The target is a DUF3168 domain-containing protein from Burkholderiales.

Target sequence: MTVEDSIFAALKTLVADRVYRDVAPQTVTALPRITFQQVGGAPVNFVDAATLPDKKNARFQVNVWAADRDSAAALSRSVEDTLRAYTALQTTVLDEPTAVFEQDTRLYGTRQDFSFWF

Starting nanobody, numbered sequentially along the chain: QVQLQESGGGLVQAGGSLRLSCAASGSTSGIIATDWDRQAPGKQRELVATIIGDGGTKYADSVKGRFTISRDNAKNTVYLQMNSLKPEDTAVYYCNAAVRLSGYYYRSYWGQGTQVTVSS

In silico complex, binder last:
Amino acid sequence: MTVEDSIFAALKTLVADRVYRDVAPQTVTALPRITFQQVGGAPVNFVDAATLPDKKNARFQVNVWAADRDSAAALSRSVEDTLRAYTALQTTVLDEPTAVFEQDTRLYGTRQDFSFWF
Amino acid sequence: QVQLQESGGGLVQAGGSLRLSCAASGSTSGIIATDWDRQAPGKQRELVATIIGDGGTKYADSVKGRFTISRDNAKNTVYLQMNSLKPEDTAVYYCNAAVRLSGYYYRSYWGQGTQVTVSS
């Protein structure tokens, strides 16, 4: 089971399964929806370089998209609370949500980064 | 393509037990999580229990200590053991499977539901 699988499983009920890696398919027009992508992670390096780590870290950007700002903000809070509670991910919240507005589609969004251990 | 068939519902007296089954068929190797949800008349569908691919489980507060979700991988079947049933557990129970498709595309599949009625 991958970290991406765990992110999907954690968030799917917030948005009626509209959780997508990277971008939603163009056929998806329903809101709200969530996208996520890996943007890094903290590599684990032991003093003994021959020792392999038993856990890995990944940094993910999680994006919320909604029809208005209040809905986007509320969903962003629910995403954060849900990921904090999902014990399999060992979540650290890395920043507060950043407001985003997609001018061409007039979608309201947030982006927020999380660290997961898996 | 995944197909889900719920079974095991019925009428039971308060305090009794039932075991629901969700048998999965088709391309089942991609299932990453299986949920039981329920919907009582006039109410919104609510999550009851989840089992994930690593065997981790999660329960709604209203059923903790009374319901147990489990999986038999050999039969591609997820069970919901419901003990100490109460009239408020009366609902249609639905099975849902979250599936990873190729290229990290995800999709959910739902069963048709099974009725559970708990009489006082």

Every structure and binding outcome here is a prediction drawn from a modeled interface, not a measurement.

## Y104N/S108D

What happens when the binder's CDR3 takes Y104N/S108D? Predicted binding is reduced, and the mutant cannot be placed reliably on the target. In the starting design, Y104 rests against target R21 and S108 hydrogen-bonds to target D17. An aspartate beside D17 may be repelled, but the two changes cannot be judged separately.

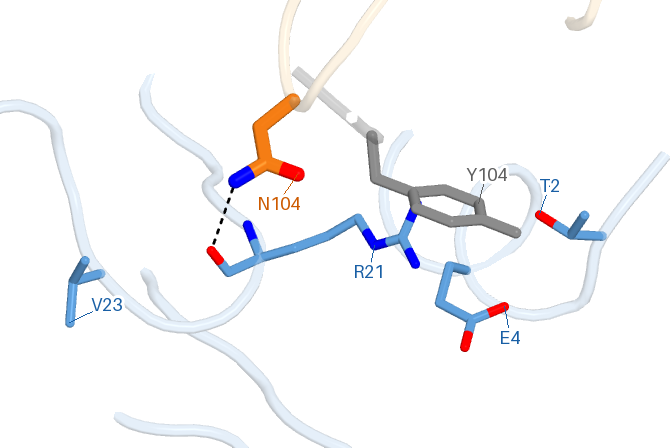
Y104N near target T2, E4, R21 and V23, with the old side chain gray, the new one orange and target residues blue. The close-ups each come from a single predicted structure, whose polar contacts are dashed; some don't hold up in repeat predictions, and the text doesn't count them.

## Y104F

What if Y104F removes only the tyrosine's hydroxyl? Predicted binding is essentially unchanged. The ring still meets target R21 and adds target T2, while binder Y105 loses target P25. The hydroxyl appears dispensable, and the starting sequence remains the working design.

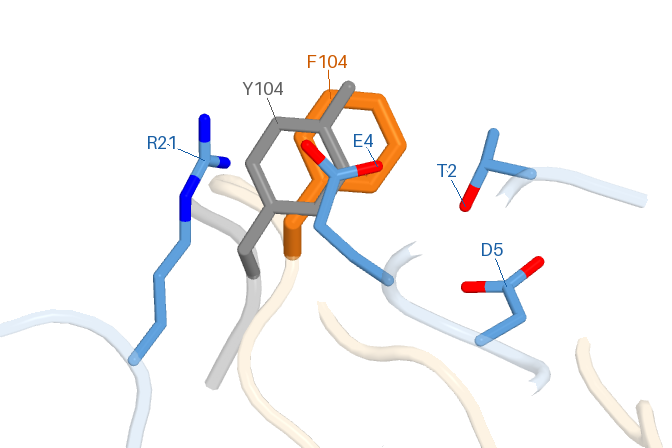
Y104F with target T2, E4, D5 and R21.

## I52L/Y104G

How does I52L/Y104G fare, reshaping a CDR2 side chain and removing that CDR3 ring? It improves predicted binding and becomes the working design. L52 keeps the contact with target M1. G104 only grazes target R21, but binder Y106 now settles against that arginine. Glycine may let the loop adjust, or leucine may fit better.

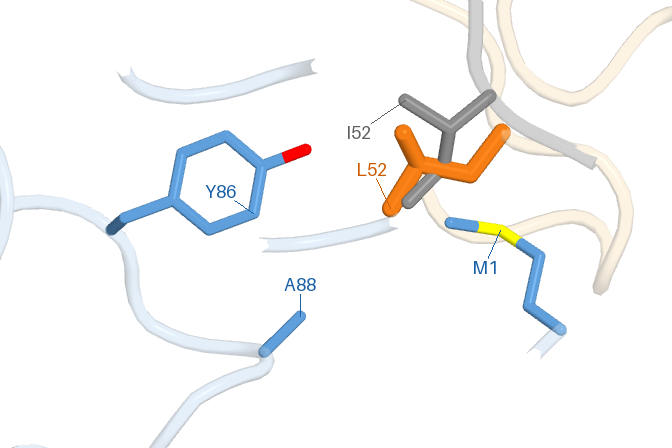
I52L beside target M1, Y86 and A88.

## D54N/K58F

What comes of removing two CDR2 charges with D54N/K58F? Predicted binding is greatly improved, and both changes are carried forward. D54 hardly reached target M1, whereas N54 lies against it. K58 only brushed target A85 and Y86, whereas F58 sits on target Y86 and A88. This largely nonpolar patch plausibly prefers uncharged partners, though neither change is tested alone.

Elsewhere, binder S108 gains contact with target K12 and a backbone hydrogen bond to target D17. Binder Y105 regains target P25, and binder Y106 leaves target R21.

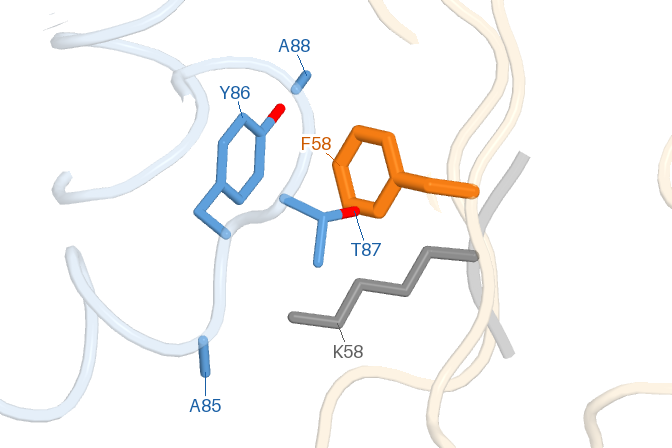
K58F with target A85, Y86, T87 and A88.

## L52A/N96G

And if L52A/N96G trims side chains in CDR2 and CDR3? Predicted binding is sharply reduced. A52 still reaches target M1, but G96 loses the hydrogen bond to target K12. The binder shifts, its T57 forming backbone hydrogen bonds with target T87 while its S108 loses the newly gained contacts. Either truncation could be responsible.

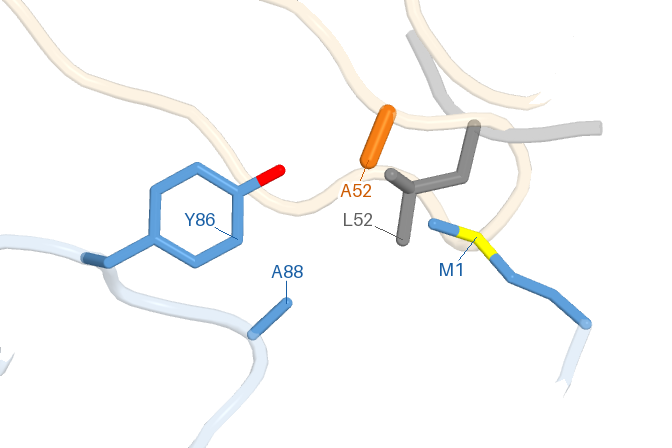
L52A near target M1, Y86 and A88.

## Y105D

What does an acid do in CDR3, as Y105D? The mutant's predicted binding is much reduced. Y105 lay against target P25, and aspartate finds no lasting partner. Binder F58 and S108 also lose contacts, and new ones with target Y86 and R21 do not compensate. Proline's nonpolar ring probably suits a hydrophobic neighbor better than a short, charged one.

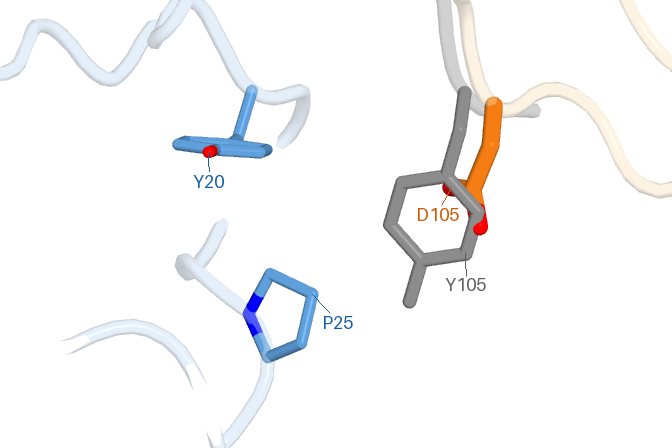
Y105D beside target Y20 and P25.

## F58V

Where does F58V lead, trading a CDR2 ring for a small branched side chain? Predicted binding is improved, so V58 joins the working design. Valine keeps the contact with target Y86 and gives up target A88. A compact hydrophobic group may fit more easily, but the contacts alone do not explain the gain.

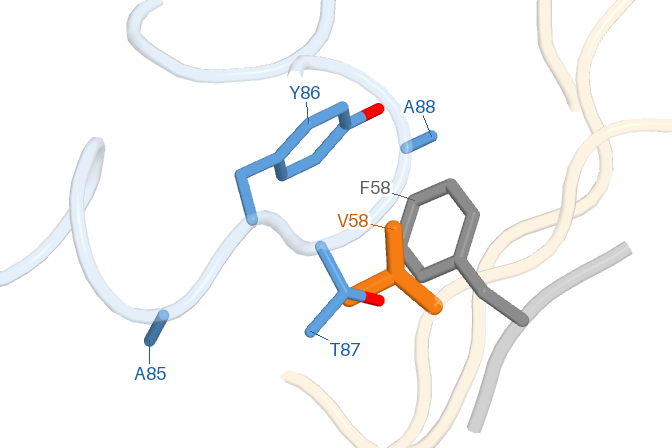
F58V with target A85, Y86, T87 and A88.

## I32F/A98F

What follows when I32F/A98F adds rings to CDR1 and CDR3? Predicted binding is severely reduced, with no dependable model of the complex. In the working design, I32 contacts target D5, and A98 nestles against target F8 and K12. Crowding is a reasonable guess, especially where alanine already reaches the target, though either ring could be the cause.

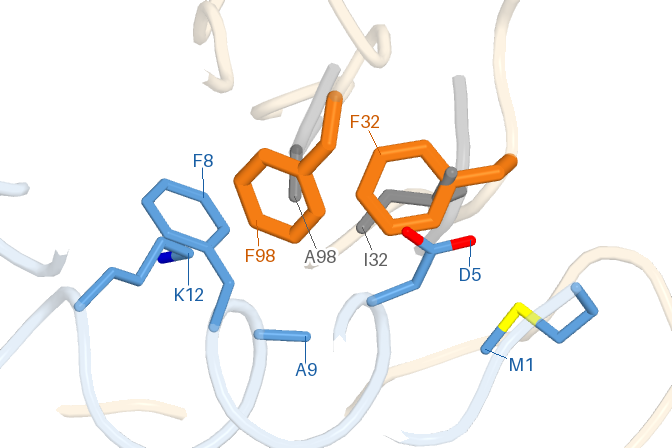
A98F and I32F among target M1, D5, F8, A9 and K12.

## R107I

How about R107I, swapping a CDR3 charge for a hydrophobic group? This reduces predicted binding. Both side chains only skim target F8 and D17, but neighboring binder S108 loses its contact with target K12. The effect may therefore be indirect, through the way isoleucine seats the loop.

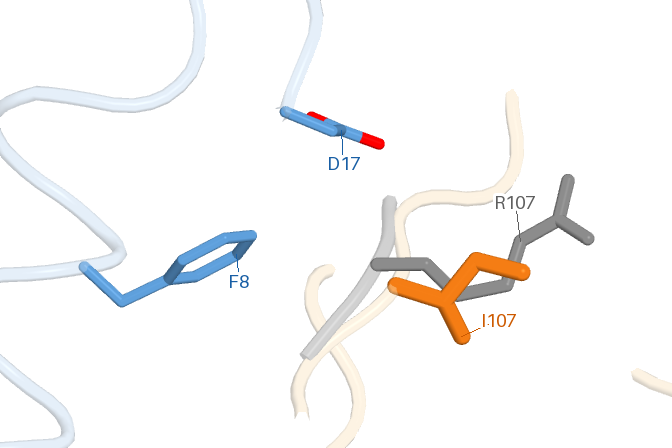
R107I near target F8 and D17.

## G53D

Does it matter if G53D puts an acid into CDR2? Predicted binding stays about the same, and the change is not kept. Glycine and aspartate alike make only glancing contact with target M1, which suggests that this position contributes little to the interface.

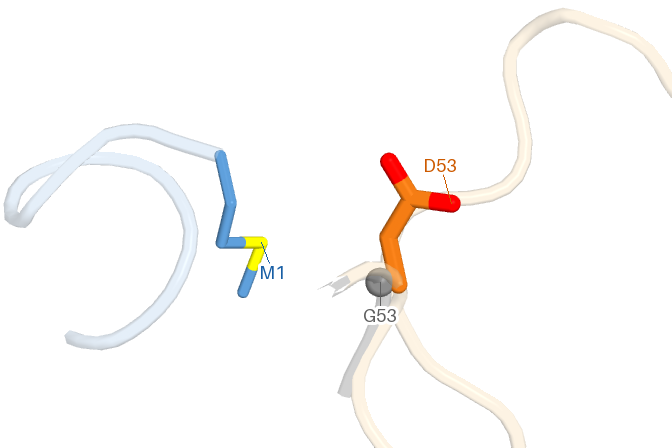
G53D beside target M1.

## A98V/S108Y

What is the effect of enlarging two small CDR3 residues with A98V/S108Y? Predicted binding is greatly reduced, and the binder's placement becomes uncertain. Before the changes, A98 fits against target F8 and K12, while S108 touches that lysine and hydrogen-bonds to target D17. There may be little spare room around K12, although the cost cannot be assigned to one change.

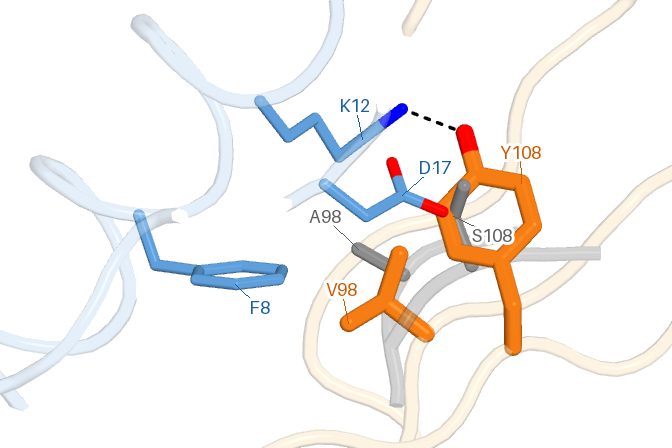
S108Y and A98V with target F8, K12 and D17.

## G53S/R107T

What about small hydroxyl side chains in CDR2 and CDR3, as G53S/R107T? They leave predicted binding roughly unchanged and are not adopted. S53 remains at the fringe of target M1, and T107 at the fringe of target F8 and D17. Since threonine also removes the charge at 107, charge loss alone seems unlikely to explain R107I.

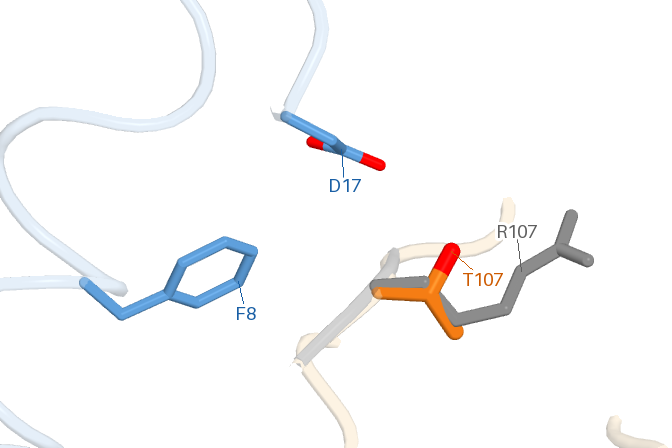
R107T near target F8 and D17.

## Y105I/R107A

How does CDR3 respond to Y105I/R107A? Predicted binding is about level, so the working design stands. Y105 contacts target Y20 and P25 in that design, and isoleucine retains P25. A107 is as marginal to the interface as arginine was. Set beside Y105D, this suggests that nonpolar contact with the proline matters more than an aromatic ring.

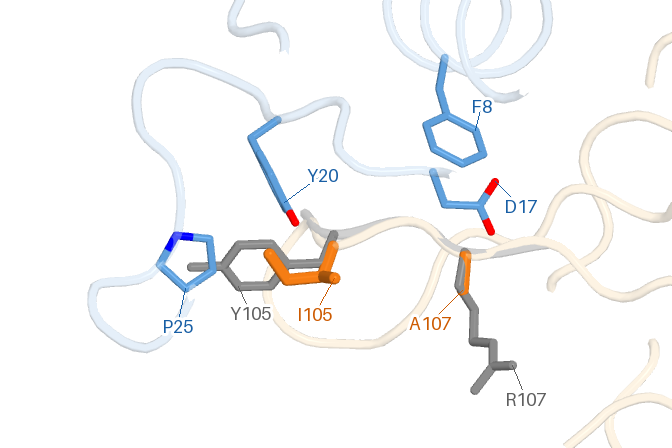
Y105I and R107A with target F8, D17, Y20 and P25.

## T50I/Y106N

What results from T50I/Y106N, in CDR2 and CDR3? Predicted binding is strongly reduced, and no trustworthy arrangement of the complex emerges. T50 scarcely met target Y86, whereas Y106 lay against target D5, F8 and R21 and hydrogen-bonded to D5's side chain and backbone. Losing the tyrosine is the likelier cause, but this pair does not isolate it.

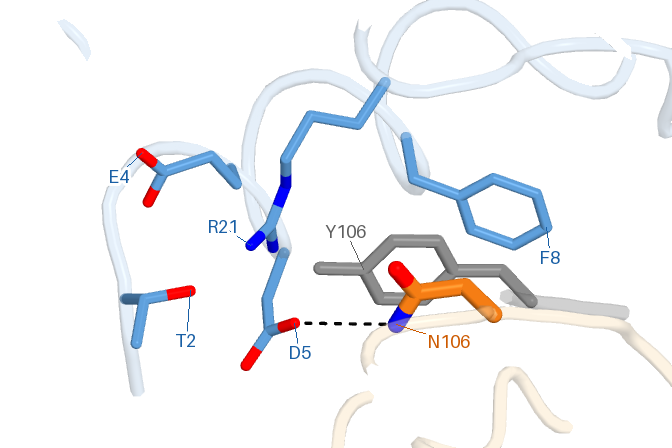
Y106N among target T2, E4, D5, F8 and R21.

## S108N

What if S108N exchanges one polar CDR3 side chain for another? Predicted binding is reduced by a wide margin. Asparagine touches and hydrogen-bonds to both target K12 and D17, yet the backbone hydrogen bond to D17 disappears. Serine's small size may allow a close backbone approach that extra side-chain contacts cannot replace.

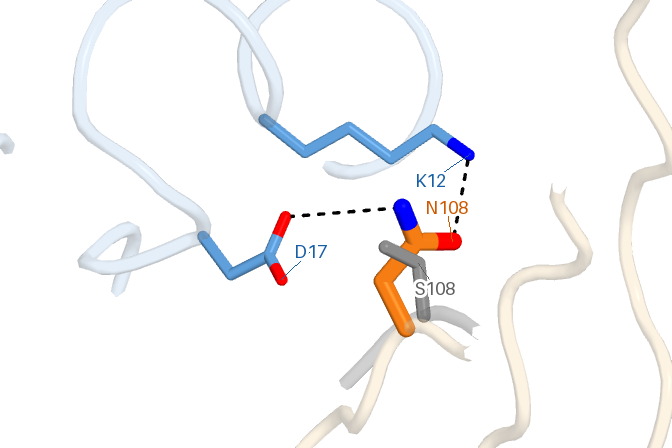
S108N beside target K12 and D17.

## L52A/R100Y

How does L52A/R100Y turn out, shortening a CDR2 residue and adding a CDR3 ring? Here predicted binding is heavily reduced. L52 contacts target M1 and Y86 in the working design, and alanine keeps only M1. Y100 barely reaches target D5, with which arginine formed a salt bridge. Both losses may contribute.

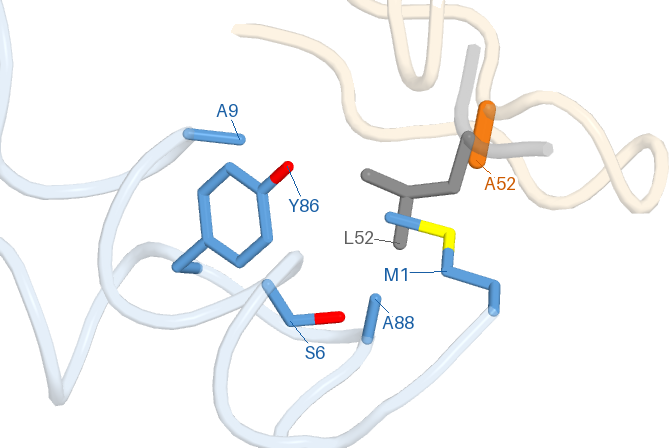
L52A with target M1, S6, A9, Y86 and A88.

## Y106T

What does Y106T do, keeping a hydroxyl in CDR3 without the ring? It greatly reduces predicted binding. Threonine still touches target F8 but loses target R21 and the packing and hydrogen bonds with target D5. Binder S108 also slips off target K12. Tyrosine's reach and broad face appear to matter, beyond simply having a hydroxyl.

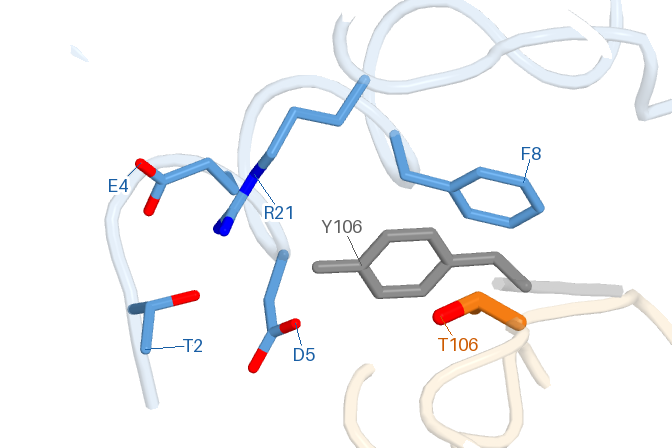
Y106T among target T2, E4, D5, F8 and R21.

## R100P

And what of a proline in CDR3, R100P? Predicted binding is steeply reduced. The salt bridge to target D5 vanishes, binder A98 and S108 lose target K12, and S108 loses its backbone hydrogen bond to target D17. A new hydrogen bond from binder Y105 to the backbone of target V23 does not offset this. Proline may distort the loop as well as remove the charge.

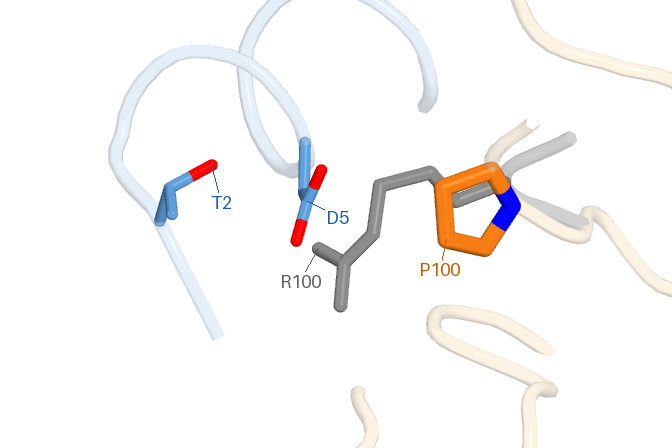
R100P near target T2 and D5.

## What the target wants

The best design overall carries I52L/D54N/K58V/Y104G. Its interface is modeled with confidence, and its predicted binding is greatly improved over the start.

Final sequence: QVQLQESGGGLVQAGGSLRLSCAASGSTSGIIATDWDRQAPGKQRELVATILGNGGTVYADSVKGRFTISRDNAKNTVYLQMNSLKPEDTAVYYCNAAVRLSGGYYRSYWGQGTQVTVSS

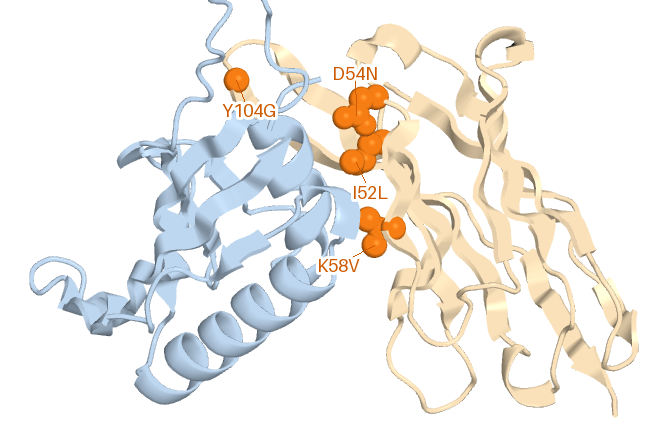
The final complex, with the target pale blue, the binder pale orange and side chains that differ from the start as orange spheres.

The predictions favor a binder whose CDR3 offers tyrosine at 106 to span target D5, F8 and R21, arginine at 100 to pair with target D5, and a hydrophobic side chain at 105 for target P25. Around target K12 and D17, they favor keeping the binder's small A98 and S108 and its polar N96, though only S108 is tested alone. Binder D35, never varied, supplies a salt bridge to target K12.

In CDR2, they favor uncharged side chains against target M1 and Y86: leucine at 52, asparagine at 54 and a compact valine at 58. Binder positions 53, 104 and 107 allow more variety, with isoleucine at 107 an exception. The predictions argue against added bulk at 98 or 108, an acid at 105, a short side chain at 106, and giving up the salt bridge at 100.